The target was a DUF222 domain-containing protein from Micrococcales.

Target sequence: MTATRQTDRKLLATYLDDHVAGATVGLSRVRRMARAYEGTPVGDVVGPMVDQLDTEREFLITTTKDLGFHVSRYKVVLAAVAERVGRLTPNGRVVRQSPLSALLEVELVRGAVTGKLSGWRTLQQLPGDAVVDRARAAELEEQARRQVDDLTALLERLRPAALTRPRD

Starting nanobody binder, numbered sequentially along the chain like the target: DVQLVESGGGVVQPGGSLRLSCVASGYTSSLYWMGWYRQAPGKEREKVAHIRGDGSTKYADSAKGRFTISRDESKNTVYLQMNSLRPEDTAAYYCRATFEATLAIYWGQGTLVTVSS

Co-folded model of the target and the binder:
Amino acid sequence: MTATRQTDRKLLATYLDDHVAGATVGLSRVRRMARAYEGTPVGDVVGPMVDQLDTEREFLITTTKDLGFHVSRYKVVLAAVAERVGRLTPNGRVVRQSPLSALLEVELVRGAVTGKLSGWRTLQQLPGDAVVDRARAAELEEQARRQVDDLTALLERLRPAALTRPRD
Amino acid sequence: DVQLVESGGGVVQPGGSLRLSCVASGYTSSLYWMGWYRQAPGKEREKVAHIRGDGSTKYADSAKGRFTISRDESKNTVYLQMNSLRPEDTAAYYCRATFEATLAIYWGQGTLVTVSS
């Protein structure tokens, strides 16, 4: 018989806090991309993800609080605000993106979603002393796999133009 | 090389109608997406309506029931029919388009709509 493992609450609190911060930054990025790339294949893929990521972040926050931890909202809010402020022009105009910028931003989102997918699997494998909605985490894992697949397909569509230019 | 040219703006009385046109030239592939935006003085630019390459449309709440976006593929033209115009519809109206091959975003120069007595 193997020894029953128990949750290290300090490490779990740190892990969840980091994922909530990442989810907040990721949501901010995808919201901006949905607006900036509206009417492009990028916008069509990331647009539906806005609500998905918002709901996922709410689940993480609820899970963190239900486990008895506090969410470090101050650091998360300041980072999200600083990122948004740095991207706007004085007249509210969104900076036009090059094909390379689109490729790079989608790569960043896919990387973040892949990390999020790992987080959902981690929640599912916590010891039984951590009360977590594992069925919901499994659903969110499947959603993250679809998000990765959609972003991967989008990258294939972006690559032909990303590092090229019209012939002279 | 892609150029979008708007036309059809002007001055009308409240309750009147205008039809805006956006003509695309120089493009090398099918239309992916075309939308109408407007910007009133001192305000941010906002979307009014869009039409996709497959013909599907979507409207901002402020435009629903009063404005209709449509496309004439034979003339490479997208229209915005604006009915029951109100003073708050006064703005510069811009078209914005993307095409399949480049996925670049193009803007027209704008056409002015003024709704006043």

All structures and binding effects described here were predicted computationally, and none was measured in a laboratory.

## Round 1

In the starting design, which served as the first baseline, arginine 96 was mutated to glutamine and isoleucine 105 to phenylalanine, both in CDR3. Arg96 had hydrogen-bonded to the backbone of target Ala36 and Glu38, and Ile105 had rested on target Thr40. These mutations within the binding region strongly disfavored predicted binding and were dropped. No reliable pose emerged. Glutamine may have been too short to reach the target backbone, but the two effects could not be separated.

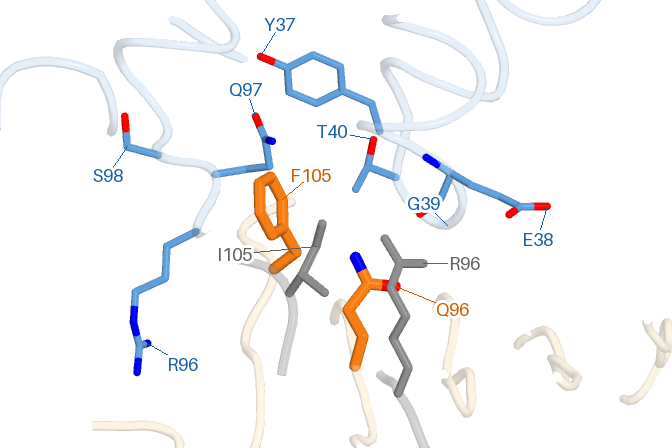
Arginine 96 to glutamine and isoleucine 105 to phenylalanine near target Glu38 and Thr40, with old side chains gray, new ones orange and target residues blue. Here and below, any dashes link polar atoms that lie close in one sampled model; the text follows the consensus of the predictions, so the two can differ.

## Round 2

Binder arginine 52 was mutated to lysine, isoleucine 105 to phenylalanine and tyrosine 106 to glutamine. Arg52, in CDR2, had formed a salt bridge with target Asp44, Ile105 had touched target Thr40, and Tyr106 had lacked a steady contact. Predicted affinity turned out lower, and the baseline stood. In a shifted pose, Lys52 only grazed Asp44, Phe105 lay against target Gln97, and binder Thr98 moved its packing from target Gly39 to Thr40. The weakened Asp44 contact may have contributed.

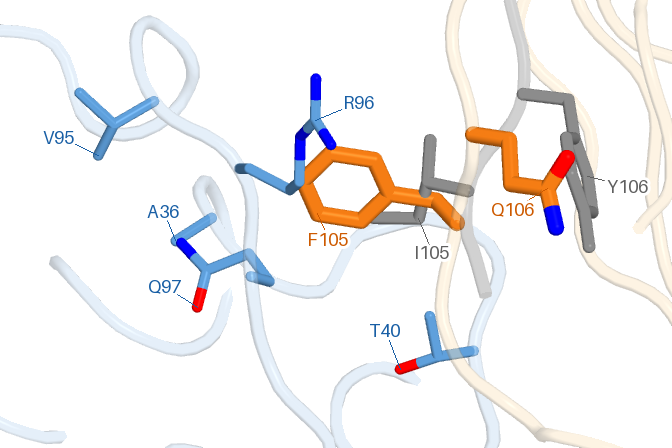
Isoleucine 105 to phenylalanine and tyrosine 106 to glutamine, with target Thr40 and Gln97.

## Round 3

In CDR1, tryptophan 33 was mutated to phenylalanine. Its indole had covered target Glu38 and Gly39. The modelled association seemed to hold, and the baseline was left as it was. Phe33 covered the same residues, suggesting that a smaller ring sufficed. Elsewhere, binder Arg96 gained a salt bridge to target Glu38, while binder Glu100 lost its bridge to target Arg157.

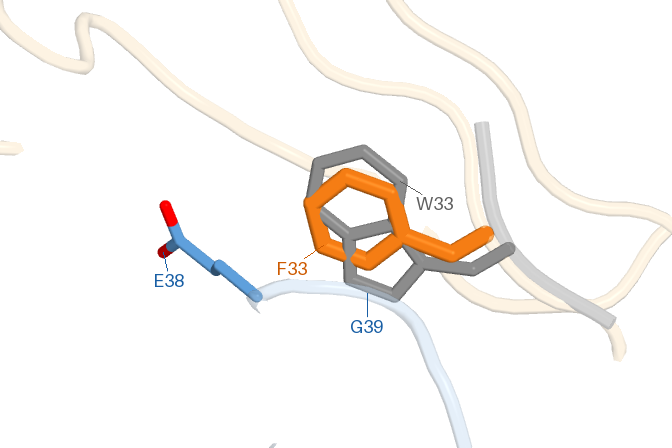
Tryptophan 33 to phenylalanine beside target Glu38 and Gly39.

## Round 4

Tyrosine 32, in CDR1, was mutated to glutamate. It had lain across target Gly39, Thr40, Pro41 and Asp44 and hydrogen-bonded to Asp44. Predicted affinity was sharply down, and the mutation was discarded. The binder could not be placed with confidence. Glutamate probably gave up the ring's packing while bringing a like charge close to Asp44.

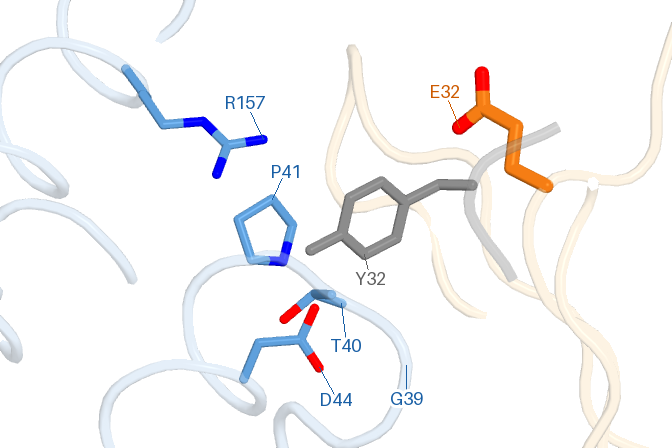
Tyrosine 32 to glutamate, with target Gly39, Thr40, Pro41 and Asp44.

## Round 5

Binder tyrosine 32 was mutated to phenylalanine, removing only the hydroxyl that had bonded to target Asp44. As far as predicted binding went, the mutation was detrimental, and tyrosine was retained. Phe32 still covered target Gly39, Thr40 and Pro41 but no longer engaged Asp44. This suggested that the hydroxyl contributed something beyond the packing of the ring.

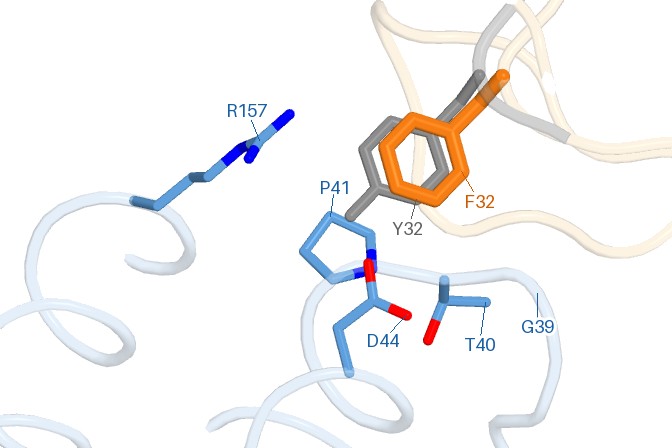
Tyrosine 32 to phenylalanine near target Pro41 and Asp44.

## Round 6

In CDR3, leucine 103, which had leaned on target Pro41, was mutated to isoleucine. Computed binding stayed about where it was, and the mutation was not adopted. The pose shifted, and Ile103 met target Pro99 and Ala102 instead. One hydrophobic contact appeared to have been exchanged for another of similar value.

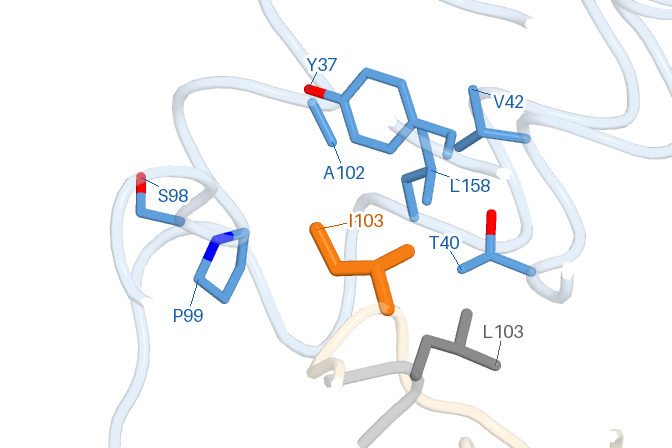
Leucine 103 to isoleucine, with target Pro99, Ala102 and Leu158.

## Round 7

Binder tyrosine 32 was mutated to phenylalanine, tryptophan 33 to tyrosine and isoleucine 105 to tryptophan. Together, the original residues had covered target Glu38 through Pro41, with Tyr32 also bonding to target Asp44. The combination strongly disfavored predicted binding and was set aside. No dependable pose was obtained. Phe32 had been less costly alone, so the other mutations probably added to the loss.

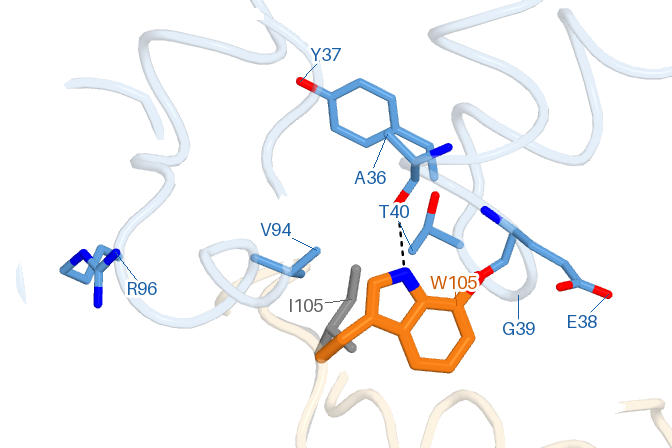
Isoleucine 105 to tryptophan near target Tyr37, Thr40 and Arg96.

## Round 8

Binder tyrosine 32 was mutated to arginine, threonine 98 to asparagine and isoleucine 105 to leucine. Thr98, in CDR3, had touched target Gly39 and hydrogen-bonded to its backbone. Tyr32 had engaged target Gly39 through Pro41 and Asp44, and Ile105 had met Thr40. Predicted affinity turned out far lower, leaving the baseline in place. The pose was too uncertain to assign contacts. Arginine could in principle pair with Asp44, but may have been a poor substitute for the aromatic ring.

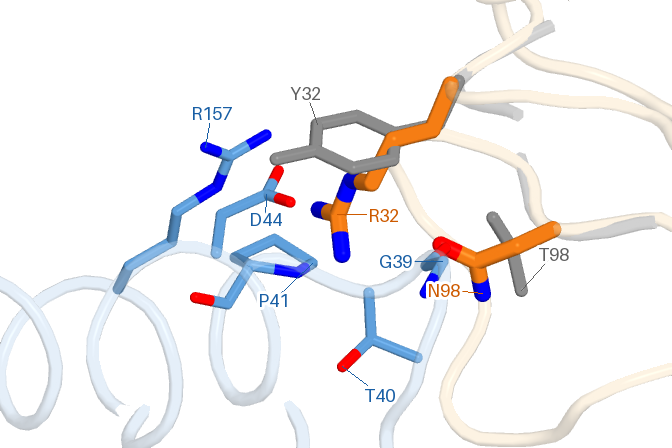
Tyrosine 32 to arginine and threonine 98 to asparagine, overlaid on the earlier design's pose near target Gly39 and Asp44.

## Round 9

Binder threonine 98 was mutated to glutamine and isoleucine 105 to tyrosine, replacing the residues that had contacted target Gly39 and Thr40, respectively. The modelled association seemed to deteriorate greatly, and neither mutation was kept. No reliable binding geometry was found. Disturbing adjacent contacts on the same target loop may have been responsible, although neither mutation was tested alone.

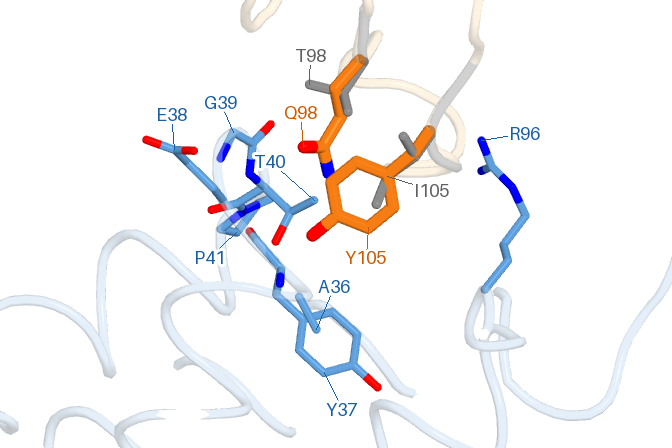
Threonine 98 to glutamine and isoleucine 105 to tyrosine, superimposed on the earlier design's pose beside target Gly39 and Thr40.

## Round 10

In CDR3, threonine 98 was mutated to isoleucine, leucine 103 to proline and isoleucine 105 to aspartate. These had contacted target Gly39, Pro41 and Thr40, respectively. Computed affinity was steeply down, and the baseline remained. The binder's placement was unresolved. Plausible causes included the lost hydroxyl at position 98, a loop constrained by proline, and a charge introduced at a packing site.

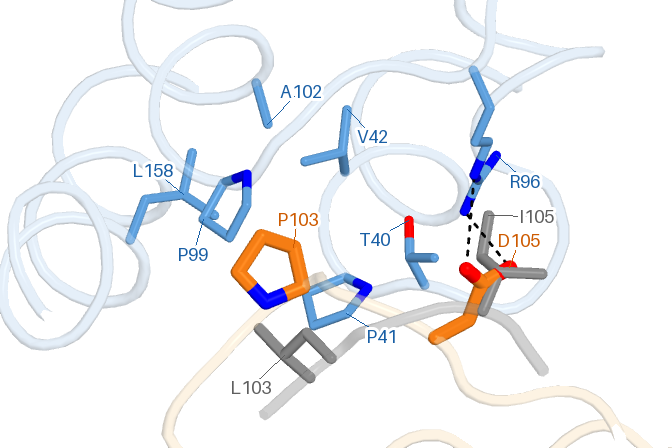
Leucine 103 to proline and isoleucine 105 to aspartate, with target Thr40 and Pro41.

## Round 11

Binder threonine 98, which had bonded to the backbone of target Gly39, was mutated to tyrosine. For predicted binding, the mutation was roughly neutral, and threonine was kept. The pose shifted, and Tyr98 settled against target Thr40 and Pro41. The new packing may have offset the lost hydrogen bond, so size alone was unlikely to explain the earlier results involving this position.

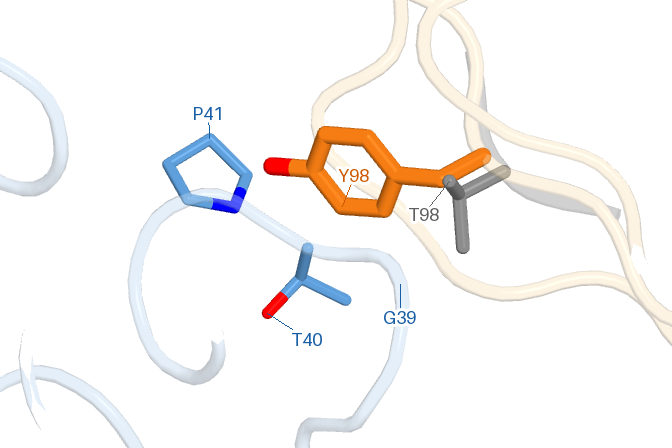
Threonine 98 to tyrosine beside target Gly39, Thr40 and Pro41.

## Round 12

Binder leucine 103, which had rested against target Pro41, was mutated to tyrosine. With this mutation, predicted binding got better, and the variant became the baseline. Tyr103 preserved the Pro41 contact and added a hydrogen bond to target Arg157, which lost its salt bridge with binder Glu100. Tyrosine probably suited the site because its ring could lie against proline while its hydroxyl reached a polar partner.

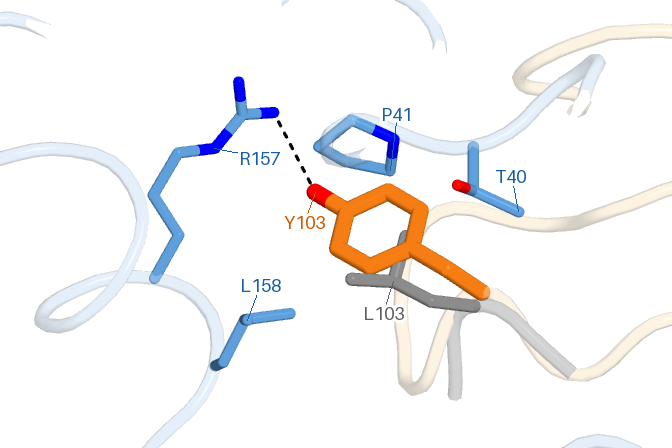
Leucine 103 to tyrosine, with target Pro41, Arg157 and Leu158.

## Round 13

Methionine 34 was mutated to alanine in CDR1, together with phenylalanine 99 to tyrosine and threonine 102 to aspartate in CDR3. Only Thr102 had made a steady contact, with target Ala161. These mutations favored predicted binding, and all were carried forward. The pose shifted, with Asp102 merely brushing target Pro99 and Ala161 and the other two positions still lacking steady contacts. The contacts did not explain the gain, which may have come indirectly from loop conformation.

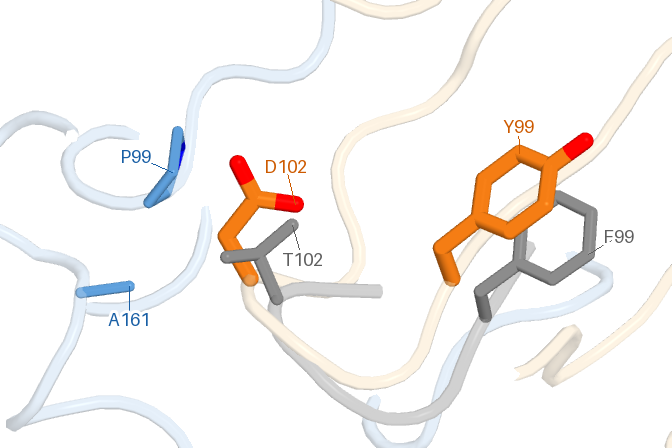
Threonine 102 to aspartate and phenylalanine 99 to tyrosine, with target Pro99 and Ala161.

## Round 14

Binder tyrosine 32 was mutated to phenylalanine, tyrosine 103 to asparagine and isoleucine 105 to valine. The tyrosines had both touched target Pro41 and had bonded to target Asp44 and Arg157, respectively, while Ile105 had met target Thr40. Computed affinity turned out much lower, and the mutations were discarded.

In a shifted pose, Phe32 still covered target Gly39 through Pro41, Asn103 met target Leu158, and Val105 met target Gln97. Losing both tyrosine hydrogen bonds probably contributed, despite a restored salt bridge between binder Glu100 and target Arg157.

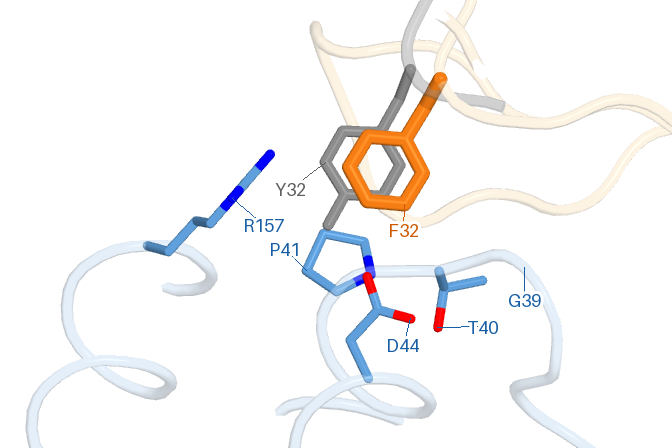
Tyrosine 32 to phenylalanine, with target Pro41, Asp44 and Arg157.

## Round 15

Binder arginine 52 was mutated to tyrosine and arginine 96 to lysine. Arg52 had formed a salt bridge with target Asp44, while Arg96 had touched target Glu38 and bonded to the backbone of target Ala36 and Glu38. The modelled association seemed to improve, and both mutations entered the baseline.

Tyr52 lay against Asp44 and hydrogen-bonded to it, Lys96 kept the bond to the Glu38 backbone, and binder Trp33 lost its contact with Glu38. Close packing and a hydrogen bond may have served Asp44 as well as an opposite charge had, but the gain could not be assigned to either mutation.

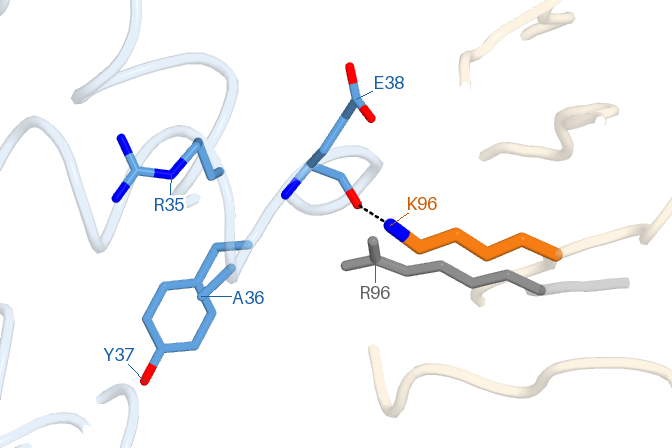
Arginine 96 to lysine near target Ala36, Tyr37 and Glu38.

## Round 16

In CDR3, threonine 98 was mutated to isoleucine and glutamate 100 to leucine. Thr98 had bonded to the backbone of target Gly39, whereas Glu100 had only skimmed target Arg157. Predicted affinity was markedly down, and the baseline was retained. No trustworthy pose resulted. Isoleucine lacks a hydroxyl and may not have supplied the compensating packing of Tyr98, although removing a negative charge near Arg157 could also have mattered.

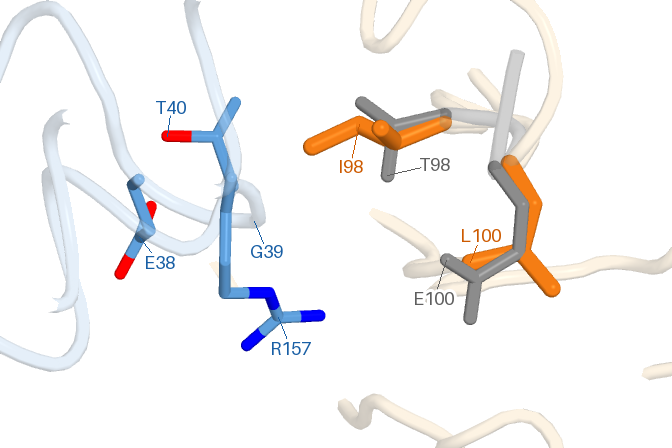
Threonine 98 to isoleucine and glutamate 100 to leucine, overlaid on the earlier design's pose with target Gly39 and Arg157.

## Round 17

Binder tyrosine 32, which had covered target Gly39 through Pro41 and bonded to target Asp44, was mutated to tryptophan. As far as predicted binding went, the mutation was highly detrimental and was not kept. The complex could not be modelled with confidence. The larger indole probably could not reproduce tyrosine's pairing of a close fit with a hydroxyl directed at Asp44.

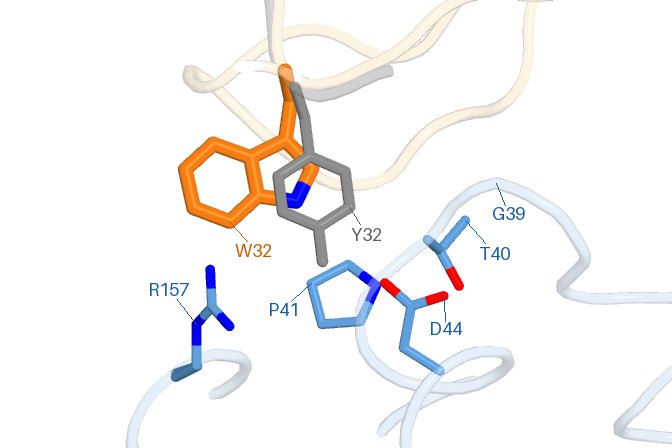
Tyrosine 32 to tryptophan, superimposed on the earlier design's pose near target Pro41 and Asp44.

## Final design and target preferences

The best design was that of round 15, with a confidently modelled interface and far better predicted binding than the start. It carried methionine 34 to alanine, arginine 52 to tyrosine, arginine 96 to lysine, phenylalanine 99 to tyrosine, threonine 102 to aspartate and leucine 103 to tyrosine.

Final sequence: DVQLVESGGGVVQPGGSLRLSCVASGYTSSLYWAGWYRQAPGKEREKVAHIYGDGSTKYADSAKGRFTISRDESKNTVYLQMNSLRPEDTAAYYCKATYEADYAIYWGQGTLVTVSS

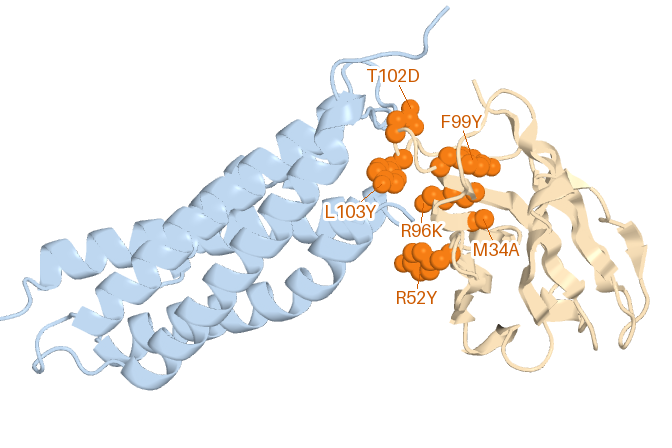
The whole final complex, with the target pale blue, the binder pale orange and side chains that differ from the start as orange spheres.

The predictions favored a binder that gripped the target loop from Glu38 to Gly39 and Thr40 and placed tyrosines against the helical residues Pro41, Asp44 and Arg157. Binder Tyr32 was the clearest requirement, since glutamate, phenylalanine and tryptophan each fared worse alone. Binder Tyr103, spanning target Pro41 and Arg157, gave the only gain traced to a single mutation. Binder Tyr52 offered Asp44 a similar mix of packing and hydrogen bonding.

Along the target loop, the predictions favored backbone hydrogen bonds from lysine or arginine at binder position 96 and threonine at 98, where tyrosine packing was also tolerated. Binder position 33 accepted tryptophan or phenylalanine over target Gly39. Framework Tyr37 and Lys47 engaged target Glu38 through a hydrogen bond and a salt bridge, respectively, but were never varied. Binder Ala34, Tyr99 and Asp102 were favored as a group, for reasons the contacts left open.

The predictions argued against replacing binder Tyr32 or altering several loop contacts at once. They also favored keeping binder Ile105 against target Thr40 and avoiding glutamine at 96 and asparagine, glutamine or isoleucine at 98, although all of that evidence came from combined mutations.